# Mutating a nanobody against SirA

The starting design is a nanobody modelled against SirA, the sporulation inhibitor of replication protein from Bacillales.

Target sequence: MRSYGIYRVKERYQSYIIGRERQLYDLLKKDGRRAVDQQQIHYLCEHLEEELIDSAIISNLERGFTTMEQMDGAYRLTHPVKGSISITLSSHALHVNCDGSRMLDLDLFVALSASDDRFFAIMDDRREWGWLKPVKTADFGFGGETVSL

Starting design: QVQLQESGGGLVQAGESLRLSCAASGGTFSIGGMGWFRQAPGKEREFVASIDLIDGSTYAMDFVKGRFTISRDNSKNTLYLQMNSLKPEDTAVYYCAAMRLWIDPEDESFYTYWGQGTQVTVSS

In silico complex, binder last:
């Protein structure tokens, strides 16, 4: 099972973050225990509106799956071959678990990035990070895996 | 864990110069900005100057512009504050601090790591 935290960087900071993705990763990884880091996360990242996430999932992801369960900012999508995706929305993050094929991860990342290039993902259990949609030709990311489109 | 150690403080006379140093260790690749703050006796801590460790951009308060210069030595993970034309009003404990990303660098609430401080005393 693969676990992700997915954040949406504010438009005014996206160009600044390009080239500083490692520092963003270190800010975002499992460090909610530091009040200082939480303040900077909220300063740099958008509050995630449920309607935005709902729209992306329903428009771009759901039809590729056999079942979807939805309740109170949580989603579970199931495919009989690929496996399942669980998504939980918090104020500034999507918490994602993919159980099964790596195609689950790609389906989700394409769905979220279909009309938005500001999503940034980190893996919870590995030192891996990246933009869900490549912003420029200069992808000099270190240690992160980007989603292939 | 990033650790910050200031040095170079002391007693000087008005009009003289002093250079503060801050040695950073312990995972310094995880920080993107460093700066200096100061706290005079009975006053709140205040921002002095800061530097973006990625591109070298600097920001300093107007009251120190022309007198204080922030710089760094990337090969040694060391931050400097060159303080010229010192005044008795510059008397304070000077703190080195570090942040994850250099954004809004005058806001002390965004600095994750702090040194213990070094005393600067400027006599008339």
């Amino acid at each position: 099972m693969r676990s992700y935290g997915i954040y949406r960087v504010k438009e005014r900071y996206q160009s600044y973050i390009i080239g500083r993705e490692r520092q963003l990763y270190d800010l975002l990884k499992k460090d909610g225990r530091r009040a200082v880091d939480q303040q900077q996360i909220h300063y740099l990242c958008e509050h995630l509106e449920e309607e935005l996430i709902d729209s992306a999932i329903i428009s771009n992801l759901e039809r590729g799956f056999t079942t979807m369960e939805q309740m109170d900012g949580a989603y579970r999508l199931t495919h009989p071959v690929k496996g399942s995706i669980s998504i939980t929305l918090s104020s500034h993050a999507l918490h994602v678990n993919c159980d099964g094929s790596r195609m689950l991860d790609l389906d989700l990342f394409v769905a979220l990035s279909a009309s938005d290039d500001r999503f940034f993902a980190i893996m919870d259990d590995r030192r891996e990070w990246g933009w869900l949609k490549p912003v420029k030709t200069a992808d000099f990311g270190f240690g992160g895996e980007t989603v292939s489109l | 864990q990033v650790q910050l150690q200031e040095s170079g403080g002391g007693l000087v006379q008005a009009g003289e110069s002093l250079r503060l140093s801050c040695a950073a260790s312990g995972g310094t690749f995880s920080i993107g900005g460093m700066g200096w703050f100061r706290q005079a006796p009975g006053k709140e801590r205040e921002f002095v100057a800061s530097i973006d460790l990625i591109d070298g951009s600097t920001y300093a308060m107007d009251f120190v512009k022309g007198r204080f210069t922030i710089s760094r030595d990337n090969s040694k993970n060391t931050l400097y504050l060159q303080m010229n034309s010192l005044k008795p009003e510059d008397t304070a404990v000077y703190y080195c601090a570090a942040m994850r990303l250099w954004i809004d660098p005058e806001d002390e609430s965004f600095y994750t790591y702090w040194g213990q401080g070094t005393q600067v005393t400027v006599s008339s």

Nothing here is measured: the structures are computed, and every outcome is inferred from them. Numbering runs sequentially along each chain, without an antibody scheme.

The nanobody sits on a mostly helical surface. In CDR3, L101 and I103 fill a patch that includes target Y13, Y16, I17, L24, Y43 and L44, while R100 and T112 engage target D37. In CDR2, D52 and D55 form salt bridges with target R20. CDR1 rests against target R22 and D26.

Each step mutates the best design so far, and only improvements carry forward.

## Step 1: F110L

Problem: Binder F110, in CDR3, lies against target Q39, Q40 and Y43. What happens when leucine replaces its ring?

Solution: The mutation is predicted to be neutral. Leucine reaches the same residues, suggesting that aromaticity is dispensable here.

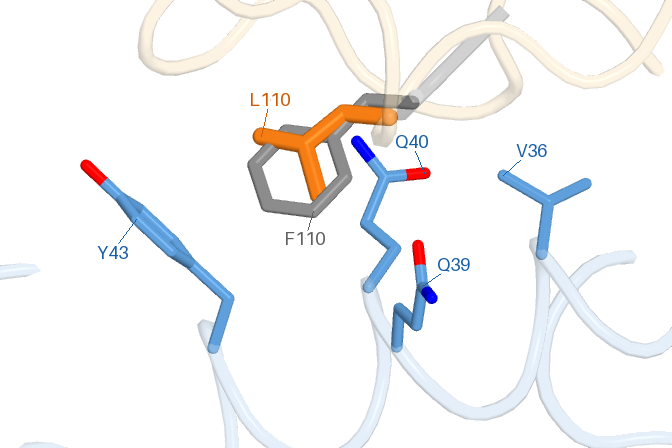
F110L beside target Q39, Q40 and Y43, with the old side chain gray, the new one orange and target residues blue. Dashes in these pictures mark polar contacts in a single prediction; the text follows the consensus of the predictions, so the two can differ.

## Step 2: I54E+T112W

Problem: Binder I54, in CDR2, touches target R20 and Q23. Binder T112 contacts target R34 and V36 and hydrogen-bonds to D37. How do an acid and a large ring fare?

Solution: The variant ranks far lower. It cannot be placed reliably, so its contacts are unknown. Tryptophan may crowd the site near target D37, but either mutation could be responsible.

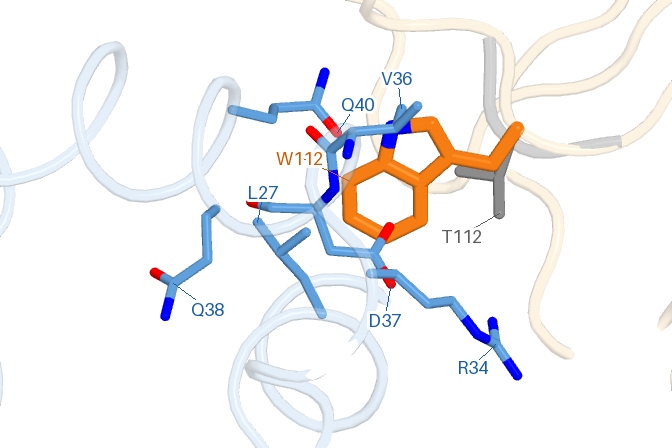
T112W overlaid on the earlier design's pose, near target R34, V36 and D37.

## Step 3: T112S

Problem: Binder T112 sits among target R34, V36 and D37. What does removing its methyl group do?

Solution: The ranking is about the same, so threonine stays. Serine keeps the hydrogen bond to target D37 and makes a backbone hydrogen bond with R34, perhaps offsetting the lost packing.

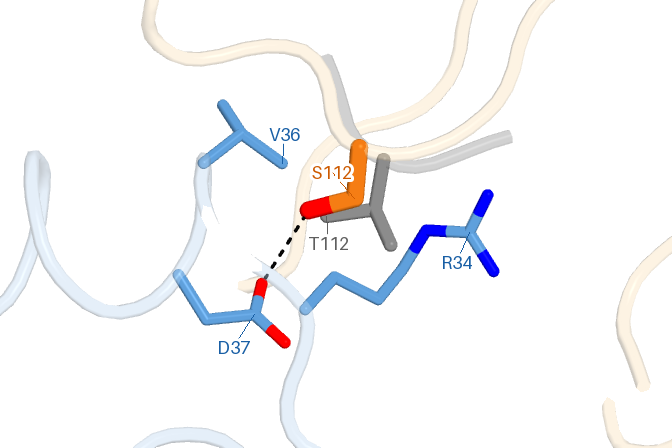
T112S with target R34, V36 and D37.

## Step 4: R100W+S109N+Y113P

Problem: Binder R100 leans on target L27 and pairs with D37. Further along CDR3, S109 grazes target V36 and Q39, and Y113 grazes target R34. What follows from replacing all three?

Solution: The design comes out far behind in the prediction, with no dependable pose. Proline might distort the loop, or tryptophan might be too bulky, but their effects cannot be separated.

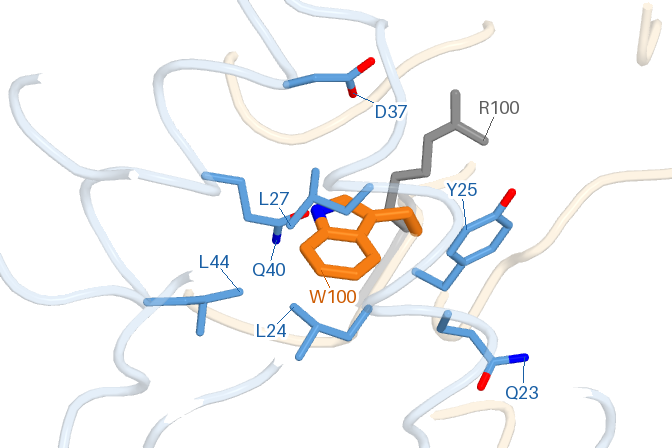
R100W superimposed on the earlier design's pose, near target L27, D37 and Q40.

## Step 5: F29M+S109N+T112I

Problem: Binder F29, in CDR1, rests on target R22, binder S109 skims target Q39, and binder T112 hydrogen-bonds to target D37. How does this combination rank?

Solution: It ranks lower. M29 only brushes the target, N109 and I112 make no lasting contact, and binder D104 and F110 lose packing against target Y43 and Q39, respectively. Isoleucine lacks a hydroxyl for target D37, which plausibly loosens CDR3.

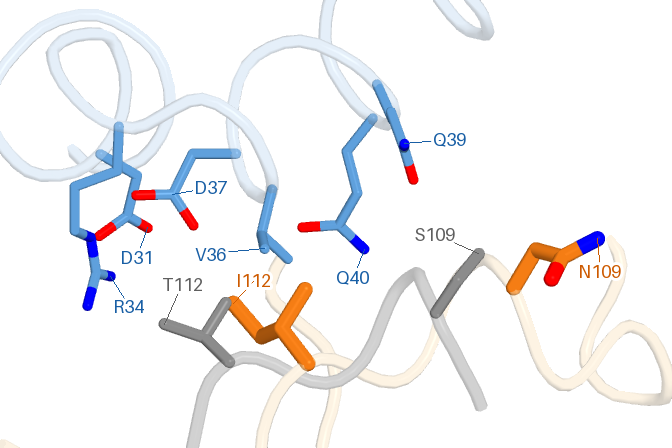
T112I and S109N near target R34, V36, D37 and Q39.

## Step 6: F29S+L101I

Problem: Binder F29 covers target R22, while binder L101 nestles among target I17, R20, Q23 and L24. What comes of shrinking one and moving the other's branch point?

Solution: The variant outperforms the start in silico and becomes the best design so far. S29 merely grazes target D26. I101 loses target R20 but keeps its other partners, including a backbone hydrogen bond with Q40. These contacts do not explain the gain.

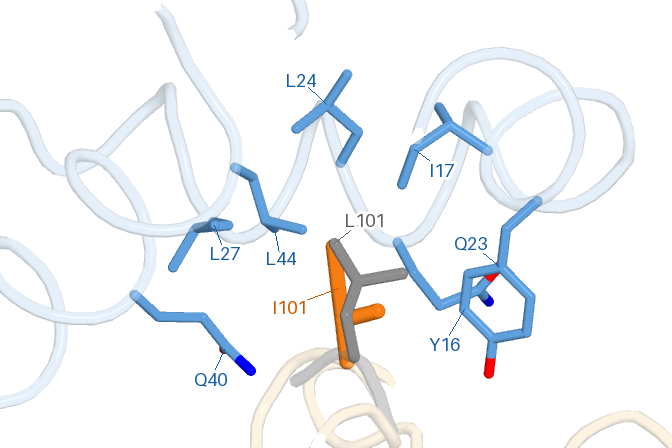
L101I among target I17, Q23, L24 and Q40.

## Step 7: R100N+S109F+Y113F

Problem: Binder R100 forms a salt bridge with target D37. Binder S109 now hydrogen-bonds to target Q39, and binder Y113 leans on target R34. How does the interface respond?

Solution: The modelled interface deteriorates. N100 keeps target L27 and hydrogen-bonds to K30, F109 lies against target V36 and Q39, and F113 hardly reaches the target. Target D37 loses its bonds to binder positions 100 and 112, so forfeited polar contacts may be the cost.

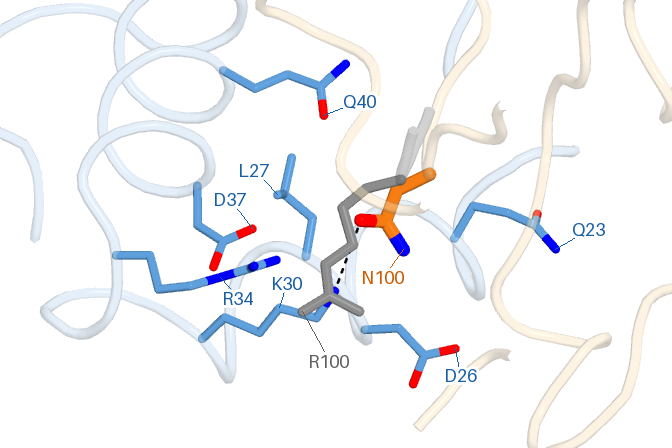
R100N beside target L27, K30 and D37.

## Step 8: D55P+M99L+W102I

Problem: Binder D55 pairs with target R20. In CDR3, M99 brushes target Q40 and W102 makes a backbone hydrogen bond with target Y16. Where does this variant land?

Solution: It lands far behind in the prediction. L99 and I102 preserve those contacts, but P55 disengages and binder I103 slips off target Y16. The missing salt bridge is a likely contributor, though losing tryptophan's bulk could also reshape CDR3.

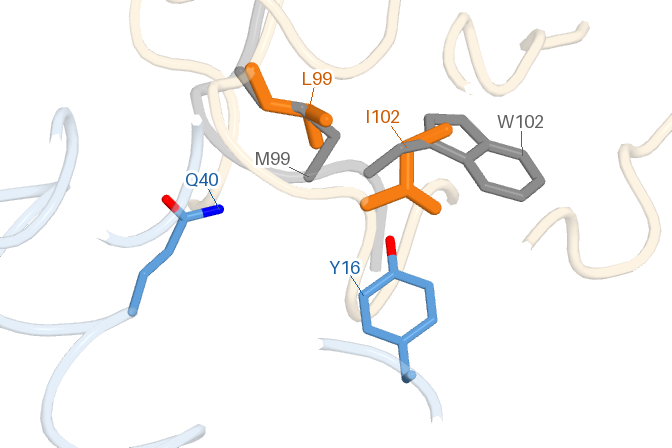
W102I and M99L with target Y16 and Q40.

## Step 9: F110W

Problem: Binder F110 contacts target Q39, Q40 and Y43. What does a larger ring do?

Solution: The mutation is predicted to be deleterious. Tryptophan keeps those partners and binder D104 gains a hydrogen bond to target Y43, but binder S109 loses its bond to target Q39. The extra bulk may disturb the neighboring loop.

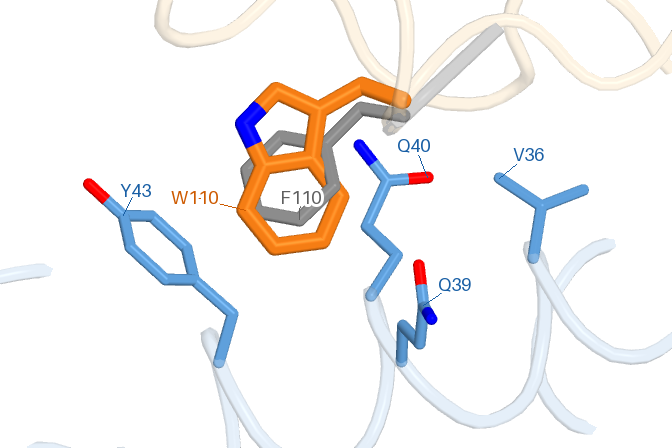
F110W against target Q39, Q40 and Y43.

## Step 10: M99V+R100Y+I103V

Problem: Binder M99 skims target Q40, and binder R100 touches target L27 and pairs with D37. Binder I103 sits among target Y13, Y16, Y43 and L44. How do two valines and a tyrosine compare?

Solution: The modelled interface improves, and all three mutations carry forward. Y100 gives up the salt bridge and spreads across target D26, L27 and K30. The valines retain their predecessors' contacts, while binder I101 adds target Y16 and L44. Broader packing probably outweighs the lost charge pair, although no single mutation can be credited.

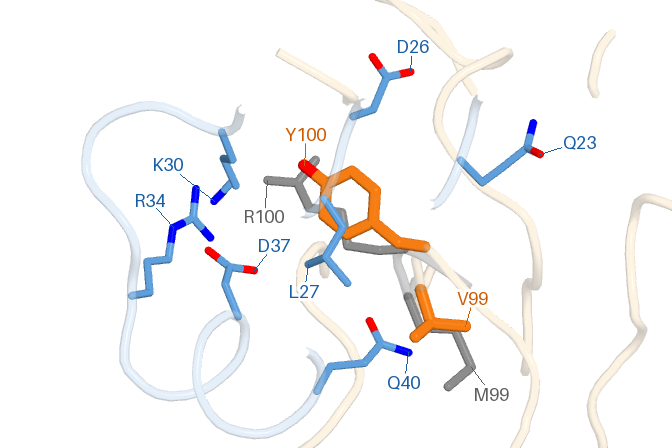
R100Y and M99V near target D26, L27, K30 and Q40.

## Step 11: I31T+D52V+I101N

Problem: Binder I31, in CDR1, grazes target Q23. Binder D52 bonds with target Y16 and R20, and binder I101 fills the patch around target L24. What if each switches polarity?

Solution: The variant underperforms badly in silico and has no trustworthy pose. Valine cannot reproduce aspartate's polar bonds, and asparagine brings an amide to a greasy site. Either could plausibly undo the interface.

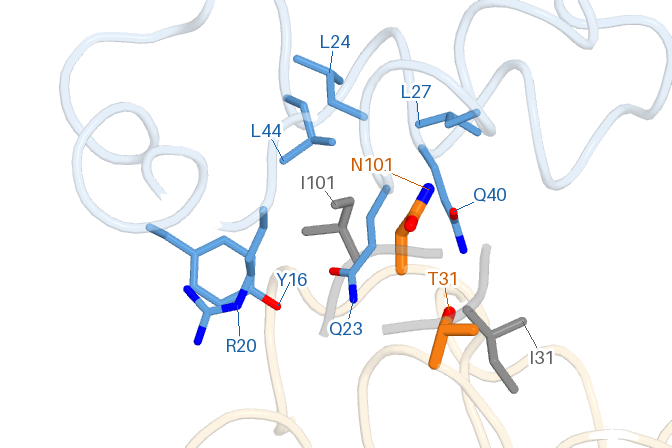
I101N and I31T with target Y16, Q23, L24 and L44.

## Step 12: F110L

Problem: Binder F110 now rests on target Q39 and Y43. How does leucine fare in this changed background?

Solution: It comes out about level, so phenylalanine stays. L110 contacts target Y43 and Q40, with a backbone hydrogen bond to the latter. Binder S30 and D104 gain hydrogen bonds while binder I101 loses target I17, shifts that apparently balance.

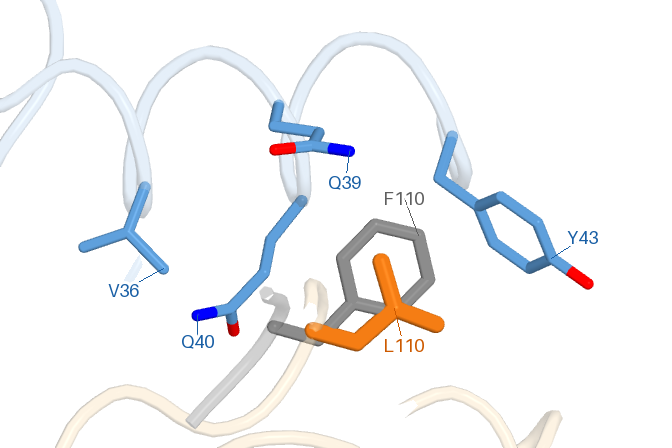
F110L alongside target Q39, Q40 and Y43.

## Step 13: Y100K+S109T+F110M

Problem: Binder Y100 covers target D26, L27 and K30. Binder S109 hydrogen-bonds to target Q39, and binder F110 touches target Q39 and Y43. What happens when these mutations return a positive charge to CDR3?

Solution: The design ranks lower. K100 pairs with target D37 but leaves D26 and K30, T109 makes a backbone hydrogen bond with target Q39, and M110 keeps only target Y43. CDR1 also loses contacts. The restored salt bridge seems insufficient compensation.

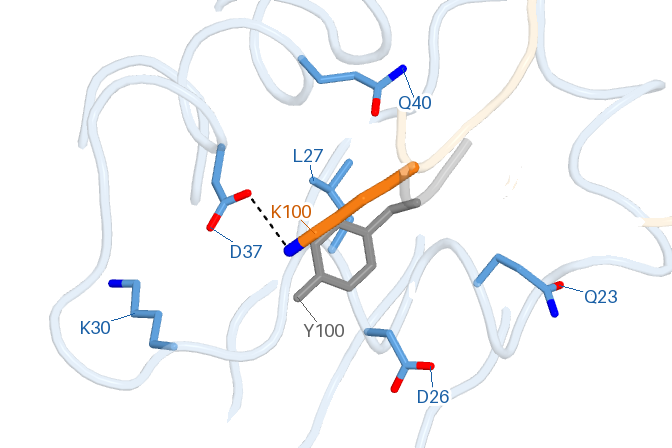
Y100K near target L27, D37 and Q40.

## Step 14: S30M+I54L

Problem: Binder S30, in CDR1, sits against target D26, and binder I54 against target R20. What do methionine and leucine bring?

Solution: The pair is predicted to be strongly deleterious. Both old contacts persist, M30 adds target K30, and L54 adds target Q23. The contacts leave the drop unexplained: touching more residues need not mean fitting better.

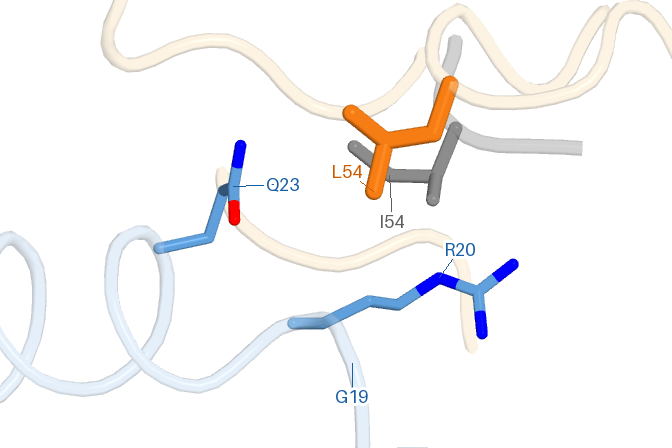
I54L beside target G19, R20 and Q23.

## Step 15: S109H

Problem: Binder S109 hydrogen-bonds to target Q39. How does histidine, also capable of hydrogen bonding, compare?

Solution: It underperforms in silico. H109 only brushes target V36 and Q39, and the bond disappears. The larger ring probably cannot match serine's geometry.

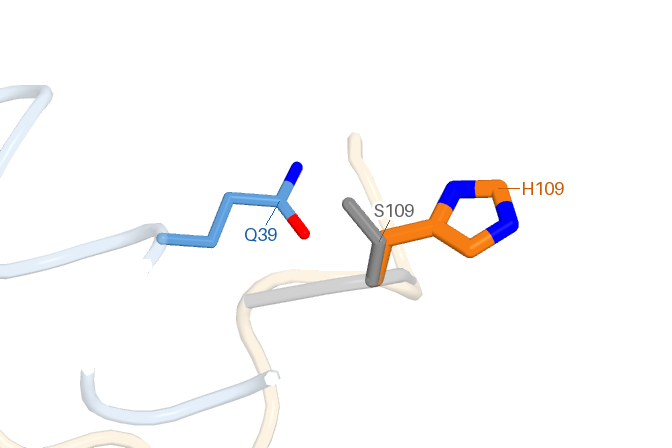
S109H next to target Q39.

## Step 16: T112S

Problem: Binder T112 now has a backbone hydrogen bond with target R34 alongside its bond to D37. What does serine do in this setting?

Solution: It comes out ahead in the prediction and is kept. Both bonds remain, and binder S30 gains a hydrogen bond to target D26. Removing the methyl may let the nanobody settle differently. The same mutation is neutral in step 3, so background appears to matter.

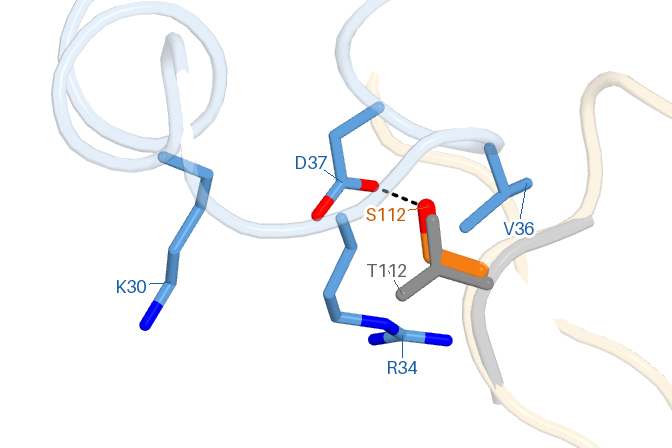
T112S among target K30, R34, V36 and D37.

## The final design

The overall best is F29S+M99V+R100Y+L101I+I103V+T112S, which ranks far higher than the start and has a confidently predicted interface.

Final sequence: QVQLQESGGGLVQAGESLRLSCAASGGTSSIGGMGWFRQAPGKEREFVASIDLIDGSTYAMDFVKGRFTISRDNSKNTLYLQMNSLKPEDTAVYYCAAVYIWVDPEDESFYSYWGQGTQVTVSS

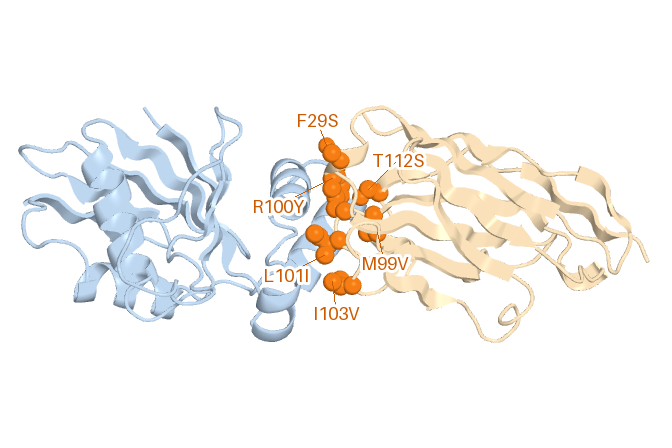
The final complex, with the target pale blue, the binder pale orange and side chains that differ from the start as orange spheres.

## What SirA wants from a binder

The predictions favor a hydrophobic CDR3 core: branched side chains at binder 101 and 103 for the patch around target Y16, L24, Y43 and L44, and tyrosine at binder 100 across target D26, L27 and K30. These preferences come from combined mutations. Binder 110 accepts phenylalanine or leucine against target Y43.

Around that core, they favor aspartates at binder 52 and 55 facing target R20, and serines at binder 30, 109 and 112 for target D26, Q39 and D37, respectively.

They disfavor histidine at binder 109 and tryptophan at 110. Less directly, the combined mutations argue against making binder 101 polar, removing either CDR2 aspartate, giving up the hydroxyl at 112, or pairing S30M with I54L.